# An antibody Fv on a Bacillus group-specific protein

The surface we are looking at runs across several strands and loops of a Bacillus group-specific protein, mixing aliphatic and aromatic side chains with scattered charges. An antibody Fv covers it with both VH and VL.

Here is the target: MRVFFRSESGELILDSKNEDVASLMAVLRETNSIKIGLFNYDVKKYKLEYYRHPKNEEPEKELNIILERNYNDQ

And here is the starting antibody: VH: QVQLTESGPGLVAPSQSLSITCTVSGFSGKRIEVHWVRQPPGKGLEWLVVIFYRGKANYNSALKSRLSISKDNSKSQVFLKMNSLQTDDTAMYYCARDDTMDYWGQGTTLTVSS VL: DIELTQSPATLSVTPGDSVSLSCRASQSIGNLLHWYQQKSHESPRLLIKYASQSMSGIPSRFSGSGSGTDFTLSINSVETEDFGMYFCQQFKTDSITFGGGTKLEIK

Structure prediction before any mutation:
Amino acid sequence: MRVFFRSESGELILDSKNEDVASLMAVLRETNSIKIGLFNYDVKKYKLEYYRHPKNEEPEKELNIILERNYNDQ
Amino acid sequence: QVQLTESGPGLVAPSQSLSITCTVSGFSGKRIEVHWVRQPPGKGLEWLVVIFYRGKANYNSALKSRLSISKDNSKSQVFLKMNSLQTDDTAMYYCARDDTMDYWGQGTTLTVSS
Amino acid sequence: DIELTQSPATLSVTPGDSVSLSCRASQSIGNLLHWYQQKSHESPRLLIKYASQSMSGIPSRFSGSGSGTDFTLSINSVETEDFGMYFCQQFKTDSITFGGGTKLEIK
């Protein structure tokens, strides 16, 4: 499943494929934070979206994780 | 209209120290995170250091022993010191603001010559 | 440190040509790559952030693509104002690095 990390304005920060989203979610819910590159972020929101690709009959799903810069840790 | 302005000594002798200042203006109350990047004449860009809002810093590992960075948030100023200058430290020194480096100063030239 | 290799080092073109500039990372950096333009006697200017997101005010003829290790800056129908240096820059790790640059020059 694709995982997208975005700013509150919707700007894409990072995308990735994750095979173990449950473990990722468990860690993020526990820590409420992530470091991407040099920058620390707080998790604001999780948004799971489903869509159907025209060539595939199986529904595809994306996890969108909304982040805000955490200036206080750096 | 964020603006950054570098100021420095221009010419220094080998073995001396560089002290240069980046002054950030244009956004009252904005959190100051500044990078220093240098460019030798006719060459590419070399990242030196970032200082974050609370004063944490990440340094270019090859230069870490010669660099120190500090800031004064109340004056929106960032201070870079580089010790033990050699002729190959001759370059344009830029400061650039924010996590994307979307605002750059005009640069200040440092010449290291005996 | 992550090494960024830009190619070609120099690209000589006639205005109106379309070109692609390559940046290759020594390891995967996801989309944590920016593109900068630097004209003669000017400071660098951020063109493309996060591999593919054009900055406000950048002409639509510029576009970025790629992820992982291979990245491309494309310029459709080069204009005379586009000549200069182009640098890629990664920020995946605690140490930012720039590529060596590609010089875009008039043929």
């Amino acid at each position: 499943m694709r995982v997208f990390f975005r700013s509150e304005s919707g700007e894409l920060i990072l995308d990735s494929k994750n095979e173990d989203v449950a473990s990722l979610m468990a860690v993020l819910r526990e820590t409420n934070s992530i470091k991407i590159g040099l920058f620390n972020y707080d998790v604001k929101k999780y948004k799971l979206e489903y869509y159907r690709h025209p060539k595939n009959e199986e529904p595809e799903k994306e996890l969108n994780i909304i982040l805000e810069r955490n200036y206080n840790d750096q | 209209q964020v603006q950054l302005t570098e100021s420095g000594p221009g010419l220094v002798a080998p073995s001396q120290s560089l002290s240069i200042t980046c002054t950030v203006s244009g956004f009252s109350g904005k959190r100051i995170e500044v990078h220093w990047v240098r460019q030798p004449p006719g060459k590419g860009l070399e990242w030196l250091v970032v200082i974050f809002y609370r004063g944490k810093a990440n340094y270019n590992s090859a230069l870490k022993s010669r660099l120190s960075i500090s800031k004064d948030n109340s004056k929106s100023q960032v201070f870079l010191k580089m010790n033990s200058l050699q002729t190959d430290d001759t370059a344009m020194y830029y400061c650039a603001r924010d996590d994307t480096m979307d605002y750059w100063g005009q640069g200040t030239t440092l010449t290291v010559s005996s | 440190d992550i090494e960024l290799t830009q190619s070609p080092a120099t690209l000589s073109v006639t205005p109106g040509d379309s070109v692609s500039l390559s940046c290759r990372a020594s390891q995967s950096i996801g989309n944590l790559l920016h593109w900068y333009q630097q004209k003669s006697h000017e400071s660098p200017r951020l063109l493309i952030k996060y591999a593919s997101q054009s900055m406000s005010g950048i002409p639509s003829r510029f576009s970025g693509s790629g992820s992982g290790t291979d990245f491309t800056l494309s310029i459709n129908s080069v204009e005379t104002e586009d000549f200069g240096m182009y640098f890629c820059q990664q920020f995946k790790t605690d140490s930012i690095t720039f590529g060596g640059g590609t010089k875009l020059e008039i043929k």

Each chain is numbered sequentially, without an antibody numbering scheme. Our structures are computed, and so are the binding verdicts drawn from them; nothing is measured. We compare each variant with the parent sequence, meaning the best design so far.

## Around the target's F39, R69 and Y71

We begin with Y to F at VH position 53, D to T at VH 98 and I to L at VL 96. Y53 rests on the target's Y71, I96 on its L38, and D98 has no regular partner. The predicted outcome is a wash. Both packing contacts survive, as suits similar side chains, and T98 reaches F39, but VL K49 loses its salt bridge to E11.

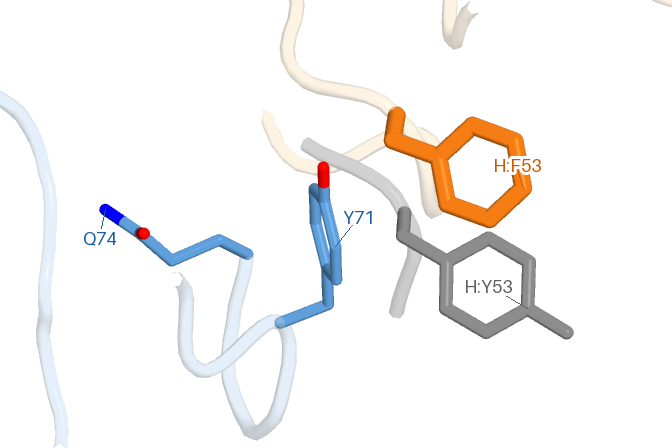
Y to F at VH 53 near Y71 and Q74, with the old side chain gray, the new one orange and target residues blue. Dashes in these pictures mark polar contacts in a single prediction; the description keeps to bonds found in a majority of the models.

Next come E to D at VH 33, N to R at VL 31 and Q to N at VL 53. E33 pairs with the target's R69 and touches Y71, N31 grazes L12 through D15, and Q53 hydrogen-bonds to L12's backbone. Predicted binding improves, and we carry all three forward. The shorter D33 and N53 preserve those bonds, R31 lies against L12, and VH D98 gains a hydrogen bond to Y71. A snugger fit may explain it.

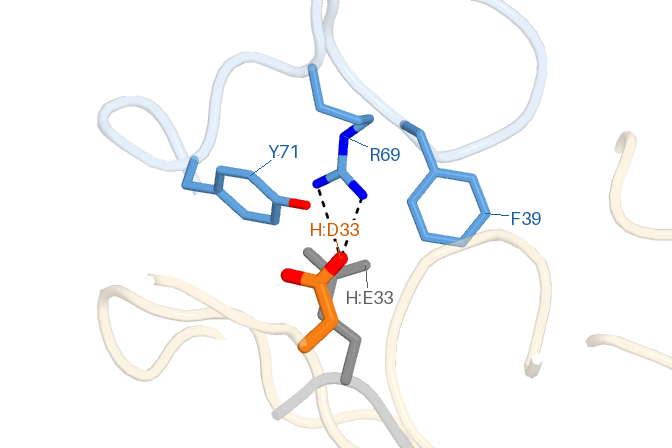
E to D at VH 33, with F39, R69 and Y71.

Now take R to V at VH 31, G to A at VH 55 and I to G at VL 96. R31 engages the target's Y71 and N72, G55 skims Q74, and I96 meets L38. The modelled binder holds on about as firmly. V31 and G96 make no lasting contact, but VH I32 picks up Y71 and VL F91 picks up L38, perhaps compensating.

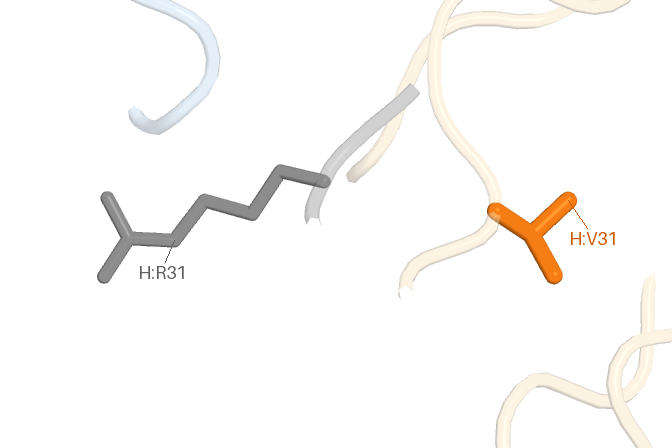
R to V at VH 31, with the old binder overlaid on the new pose and no target residue close enough to draw.

Consider I to N at VH 32, D to E at VH 99 and F to H at VL 91. I32 brushes the target's Y71, D99 bonds to R69 and Y41, and both D99 and F91 touch F39. Binding is expected to improve, and this becomes the parent sequence. E99 keeps the salt bridge, while H91 stays on F39 and adds a backbone-to-backbone hydrogen bond with L38. That bond may help anchor the loop, though no edit is isolated.

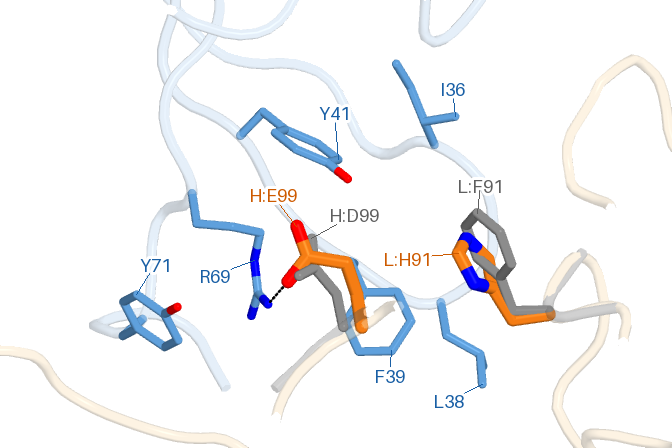
D to E at VH 99 and F to H at VL 91, with L38, F39, Y41 and R69.

## The L12 to D15 strand and the central contacts

We turn to R to T at VH 31, R to G at VL 31 and D to H at VL 94. These residues touch, respectively, the target's Y71 and N72, L12 and L14, and L38. The predicted result is a large loss. No reliable pose emerges, so we cannot trace the cause, though shortening both arginines plausibly removes too much contact.

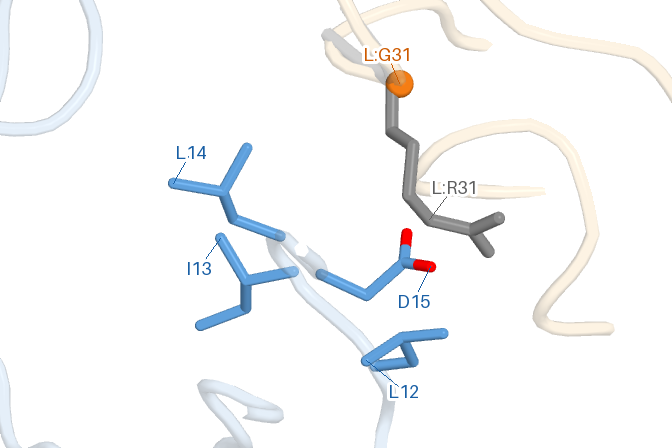
R to G at VL 31, overlaid on the parent sequence's pose beside L12 through D15.

Next are E to D at VH 99, R to N at VL 31 and M to V at VL 55. E99 pairs with the target's R69, R31 covers L12 and L14, and M55 has no regular partner. Computed binding deteriorates. D99 bonds to Y41 but loses R69, and N31 trades packing for backbone hydrogen bonds to I13 and D15. Reach may matter, although D99 did pair with R69 in earlier designs.

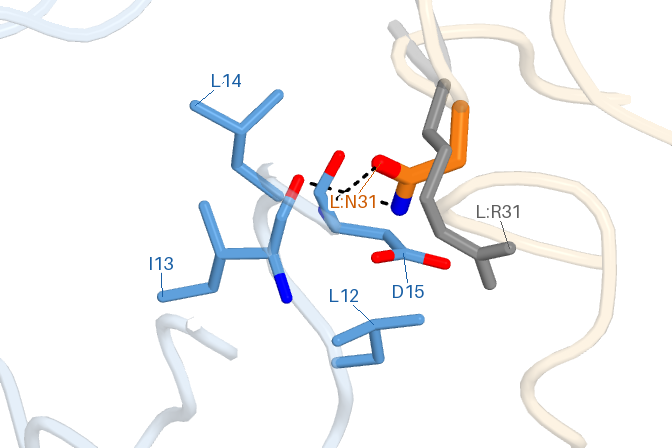
R to N at VL 31, beside L12 through D15.

Now we try D to E at VH 33, L to G at VL 32 and I to E at VL 96. D33 contacts the target's F39, R69 and Y71, L32 meets I36, and I96 meets L38. The modelled binder holds less firmly. E33 keeps R69 but leaves Y71, G32 loses I36, and E96 only grazes L38. Thinner hydrophobic contact is a likely reason.

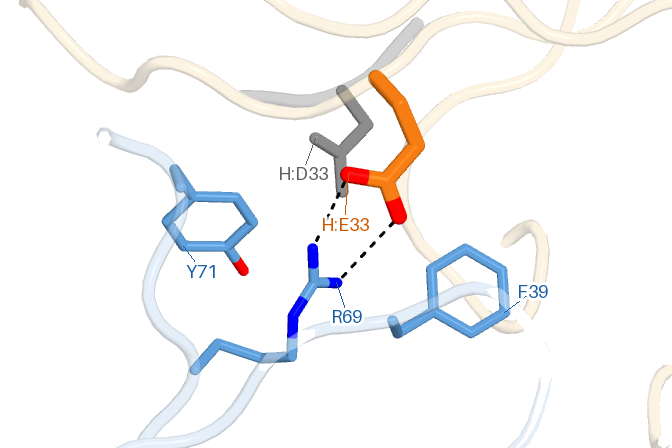
D to E at VH 33, with F39, R69 and Y71.

## The target's C-terminal end

Take R to Y at VH 54, G to S at VH 55 and I to P at VL 96. R54 lies along the target's N72 and Q74, G55 skims Q74, and I96 touches L38. Binding is expected to deteriorate sharply. Without a trustworthy pose we can only speculate that proline, or the loss of a flexible glycine, distorts a loop.

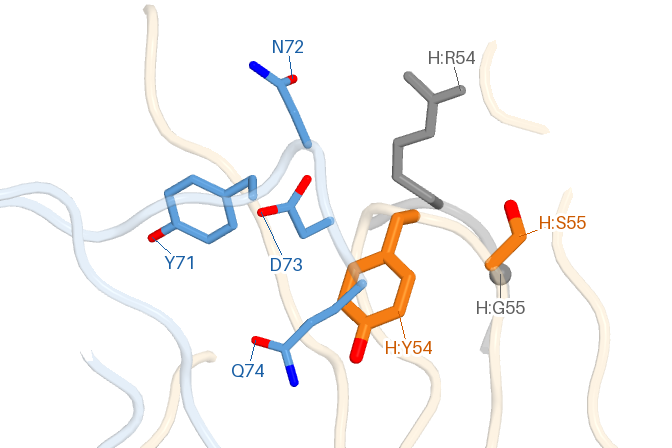
R to Y at VH 54 and G to S at VH 55, overlaid on the parent sequence's pose beside Y71 through Q74.

Then come D to R at VH 33, Y to H at VH 53 and T to I at VL 93. D33 pairs with the target's R69, Y53 rests on Y71, and T93 brushes L38. The predicted outcome is a heavy loss. H53 shifts to N72, I93 still only brushes L38, and R33 puts a positive charge beside R69. Repulsion replacing attraction is the natural suspect.

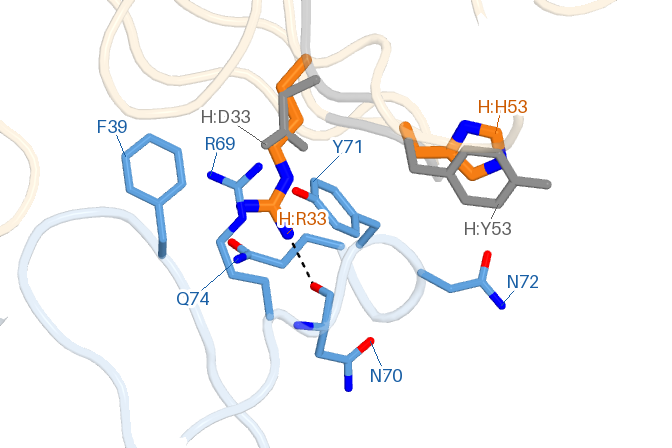
D to R at VH 33 and Y to H at VH 53, with F39, R69, Y71 and N72.

## Around the target's I13, I36 and Y41

Here the edits are Y to F at VH 53, G to A at VH 55 and Y to M at VL 50. Y53 touches the target's Y71, G55 skims Q74, and Y50 sits on I13 while hydrogen-bonding to Y41. Predicted binding weakens. M50 keeps I13 but loses the bond to Y41. Both VH edits appeared in neutral variants, so suspicion falls on position 50.

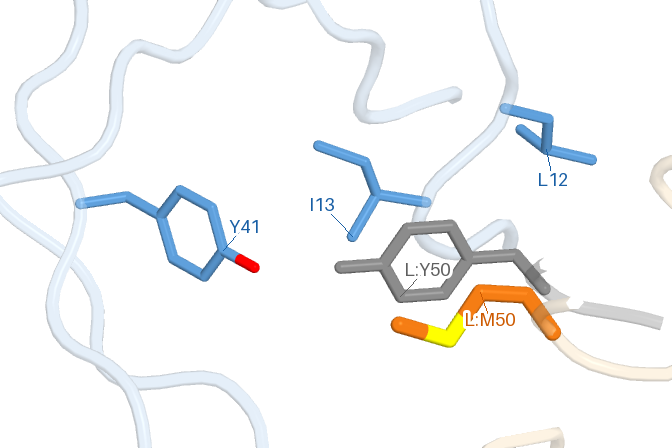
Y to M at VL 50, with L12, I13 and Y41.

Compare R to Y at VH 54, N to H at VH 58 and Y to F at VL 50. R54 contacts the target's N72 and Q74, N58 grazes L38, and Y50 contacts I13 and Y41. The modelled grip loosens. H58 gains L38, but Y54 retains only a faint touch on Q74. F50 keeps I13 and cannot hydrogen-bond to Y41, again suggesting that the hydroxyl matters.

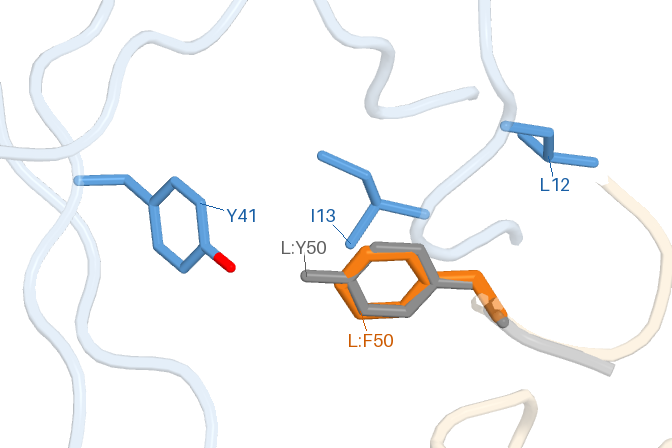
Y to F at VL 50, with L12, I13 and Y41.

Next we have N to M at VH 58, L to S at VL 32 and K to R at VL 92. L32 presses on the target's I36, while N58 and K92 brush L38. Binding is expected to deteriorate. M58 reaches L38 and R92 stays peripheral, but S32, like glycine earlier, loses I36. That spot seems to favor a sizeable nonpolar partner.

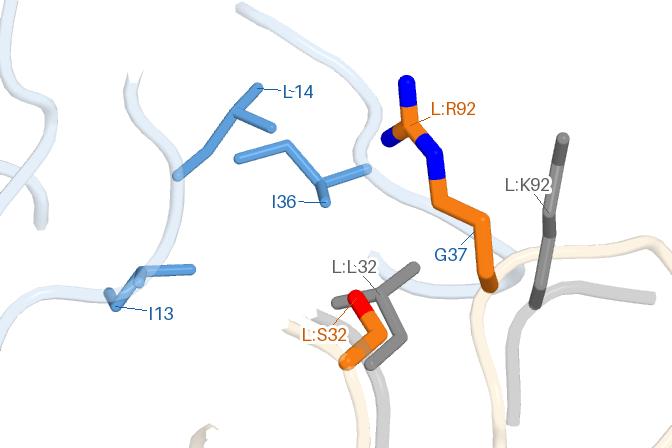
L to S at VL 32 and K to R at VL 92, with L14, I36 and G37.

## The two flanks, at L14 and N72

Consider Y to F at VH 53, R to S at VL 31 and I to K at VL 96. The old residues touch, respectively, the target's Y71, L12 and L14, and L38. The predicted result is a large loss. The pose is too uncertain to interpret, though a charge beside L38 could be costly where leucine and glycine were tolerated.

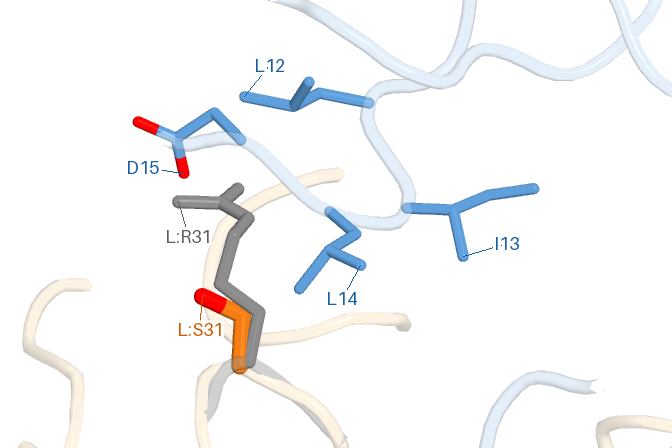
R to S at VL 31, overlaid on the parent sequence's pose beside L12 through D15.

Now take R to Q at VH 54, D to I at VH 98 and R to S at VL 31. R54 contacts the target's N72 and Q74, D98 hydrogen-bonds to Y71, and R31 covers L12 and L14. Computed binding declines. Q54 keeps only N72, I98 loses its hydrogen bond, and S31 swaps packing for a bond to I13's backbone. These small losses probably add up.

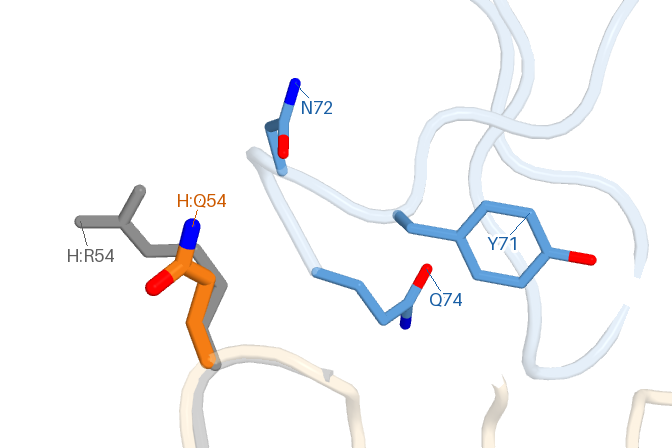
R to Q at VH 54, with Y71, N72 and Q74.

Then come R to K at VH 31, K to N at VH 56 and G to F at VL 30. R31 engages the target's Y71 and N72, K56 sits near its K35, and G30 has no regular partner. The modelled binder holds more firmly, giving us a new parent sequence. K31 preserves both contacts, F30 covers L14, and VL D94 pairs with K35, although VH R54 releases Q74. Added hydrophobic contact and relief of charge repulsion may both contribute.

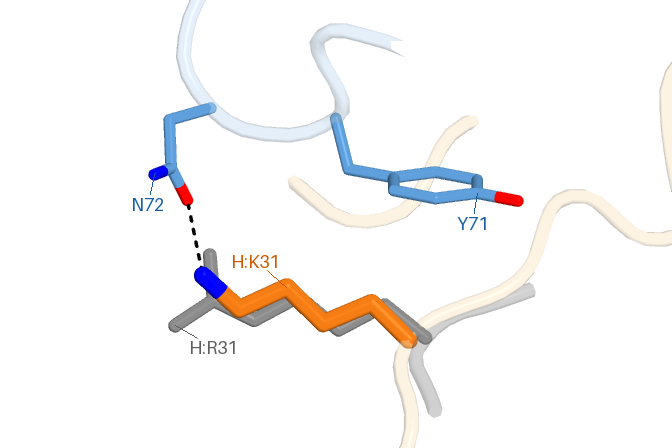
R to K at VH 31, with Y71 and N72.

We try D to E at VH 33, F to S at VL 30 and R to N at VL 31. D33 contacts the target's R69 and Y71, F30 covers L14, and R31 now spans L12 through L14 and pairs with D15. Binding is expected to weaken. E33 keeps R69 but loses Y71, S30 scarcely reaches L14, and N31 offers backbone hydrogen bonds without the salt bridge. The strand is probably left too exposed.

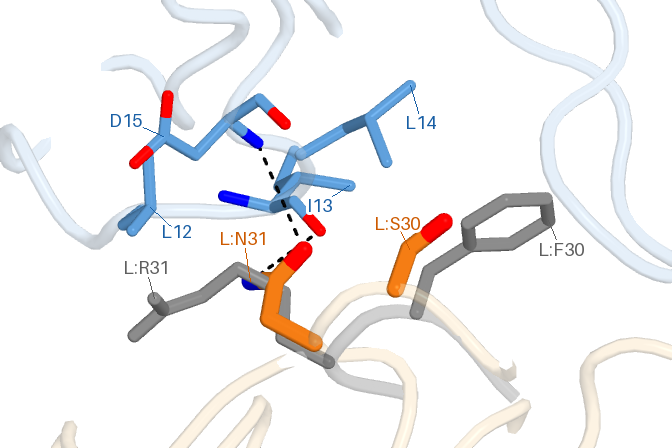
F to S at VL 30 and R to N at VL 31, beside L12 through D15.

Consider D to F at VH 33, D to G at VH 98 and R to H at VL 31. D33 pairs with the target's R69, D98 bonds to Y71, and R31 spans L12 through D15. The predicted outcome is a steep loss. F33 touches F39, R69, Y71 and Q74 but cannot form a salt bridge, G98 loses contact, and H31 keeps only D15. Extra packing apparently cannot make up for these losses.

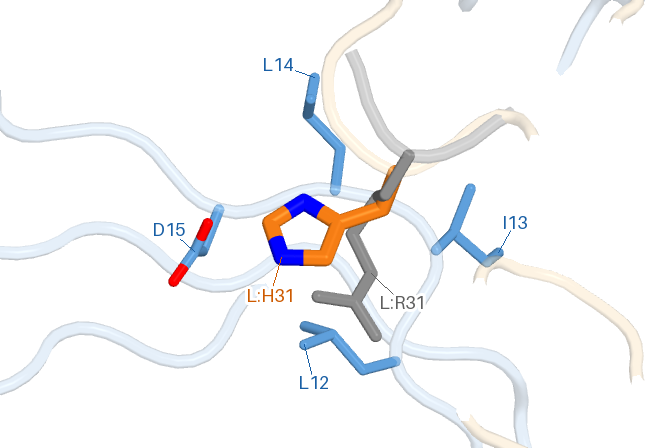
R to H at VL 31, beside L12 through D15.

## What this surface favors

The best design carries the three adopted sets of edits and is predicted to bind far better than the start: VH: QVQLTESGPGLVAPSQSLSITCTVSGFSGKKNDVHWVRQPPGKGLEWLVVIFYRGNANYNSALKSRLSISKDNSKSQVFLKMNSLQTDDTAMYYCARDETMDYWGQGTTLTVSS VL: DIELTQSPATLSVTPGDSVSLSCRASQSIFRLLHWYQQKSHESPRLLIKYASNSMSGIPSRFSGSGSGTDFTLSINSVETEDFGMYFCQQHKTDSITFGGGTKLEIK

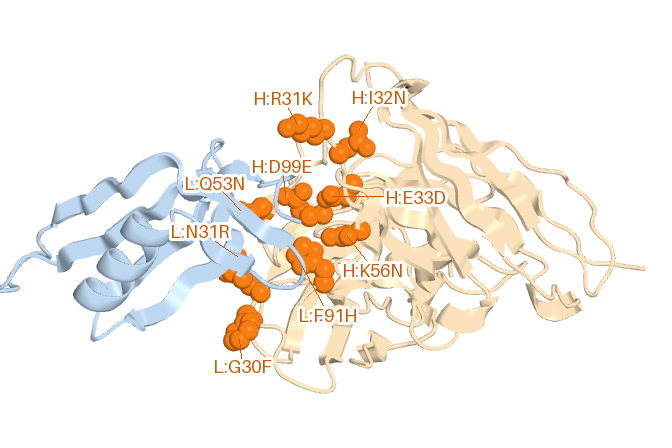
The whole final complex, with the target pale blue, the binder pale orange and side chains that differ from the start as orange spheres.

Because edits always came in groups, our position-by-position lessons are inferences. The predictions favor two acids facing the target's R69, a short D at VH 33 and a longer E at VH 99. They favor surrounding the target's Y71 with an aromatic at VH 53 and a hydrogen-bonding D at VH 98, with VH R54 on N72. VH F52 and VL H91 cover the target's L38 and F39.

In VL, the models prefer F30 on the target's L14, a long, positive R31 reaching D15, a nonpolar L32 on I36, and Y50 offering its hydroxyl to Y41. VL K49 and D94 complement the target's E11 and K35.

The predictions argue against positive charge facing R69 or K35, charge or proline at VL 96, and smaller side chains at VL 30 through 32.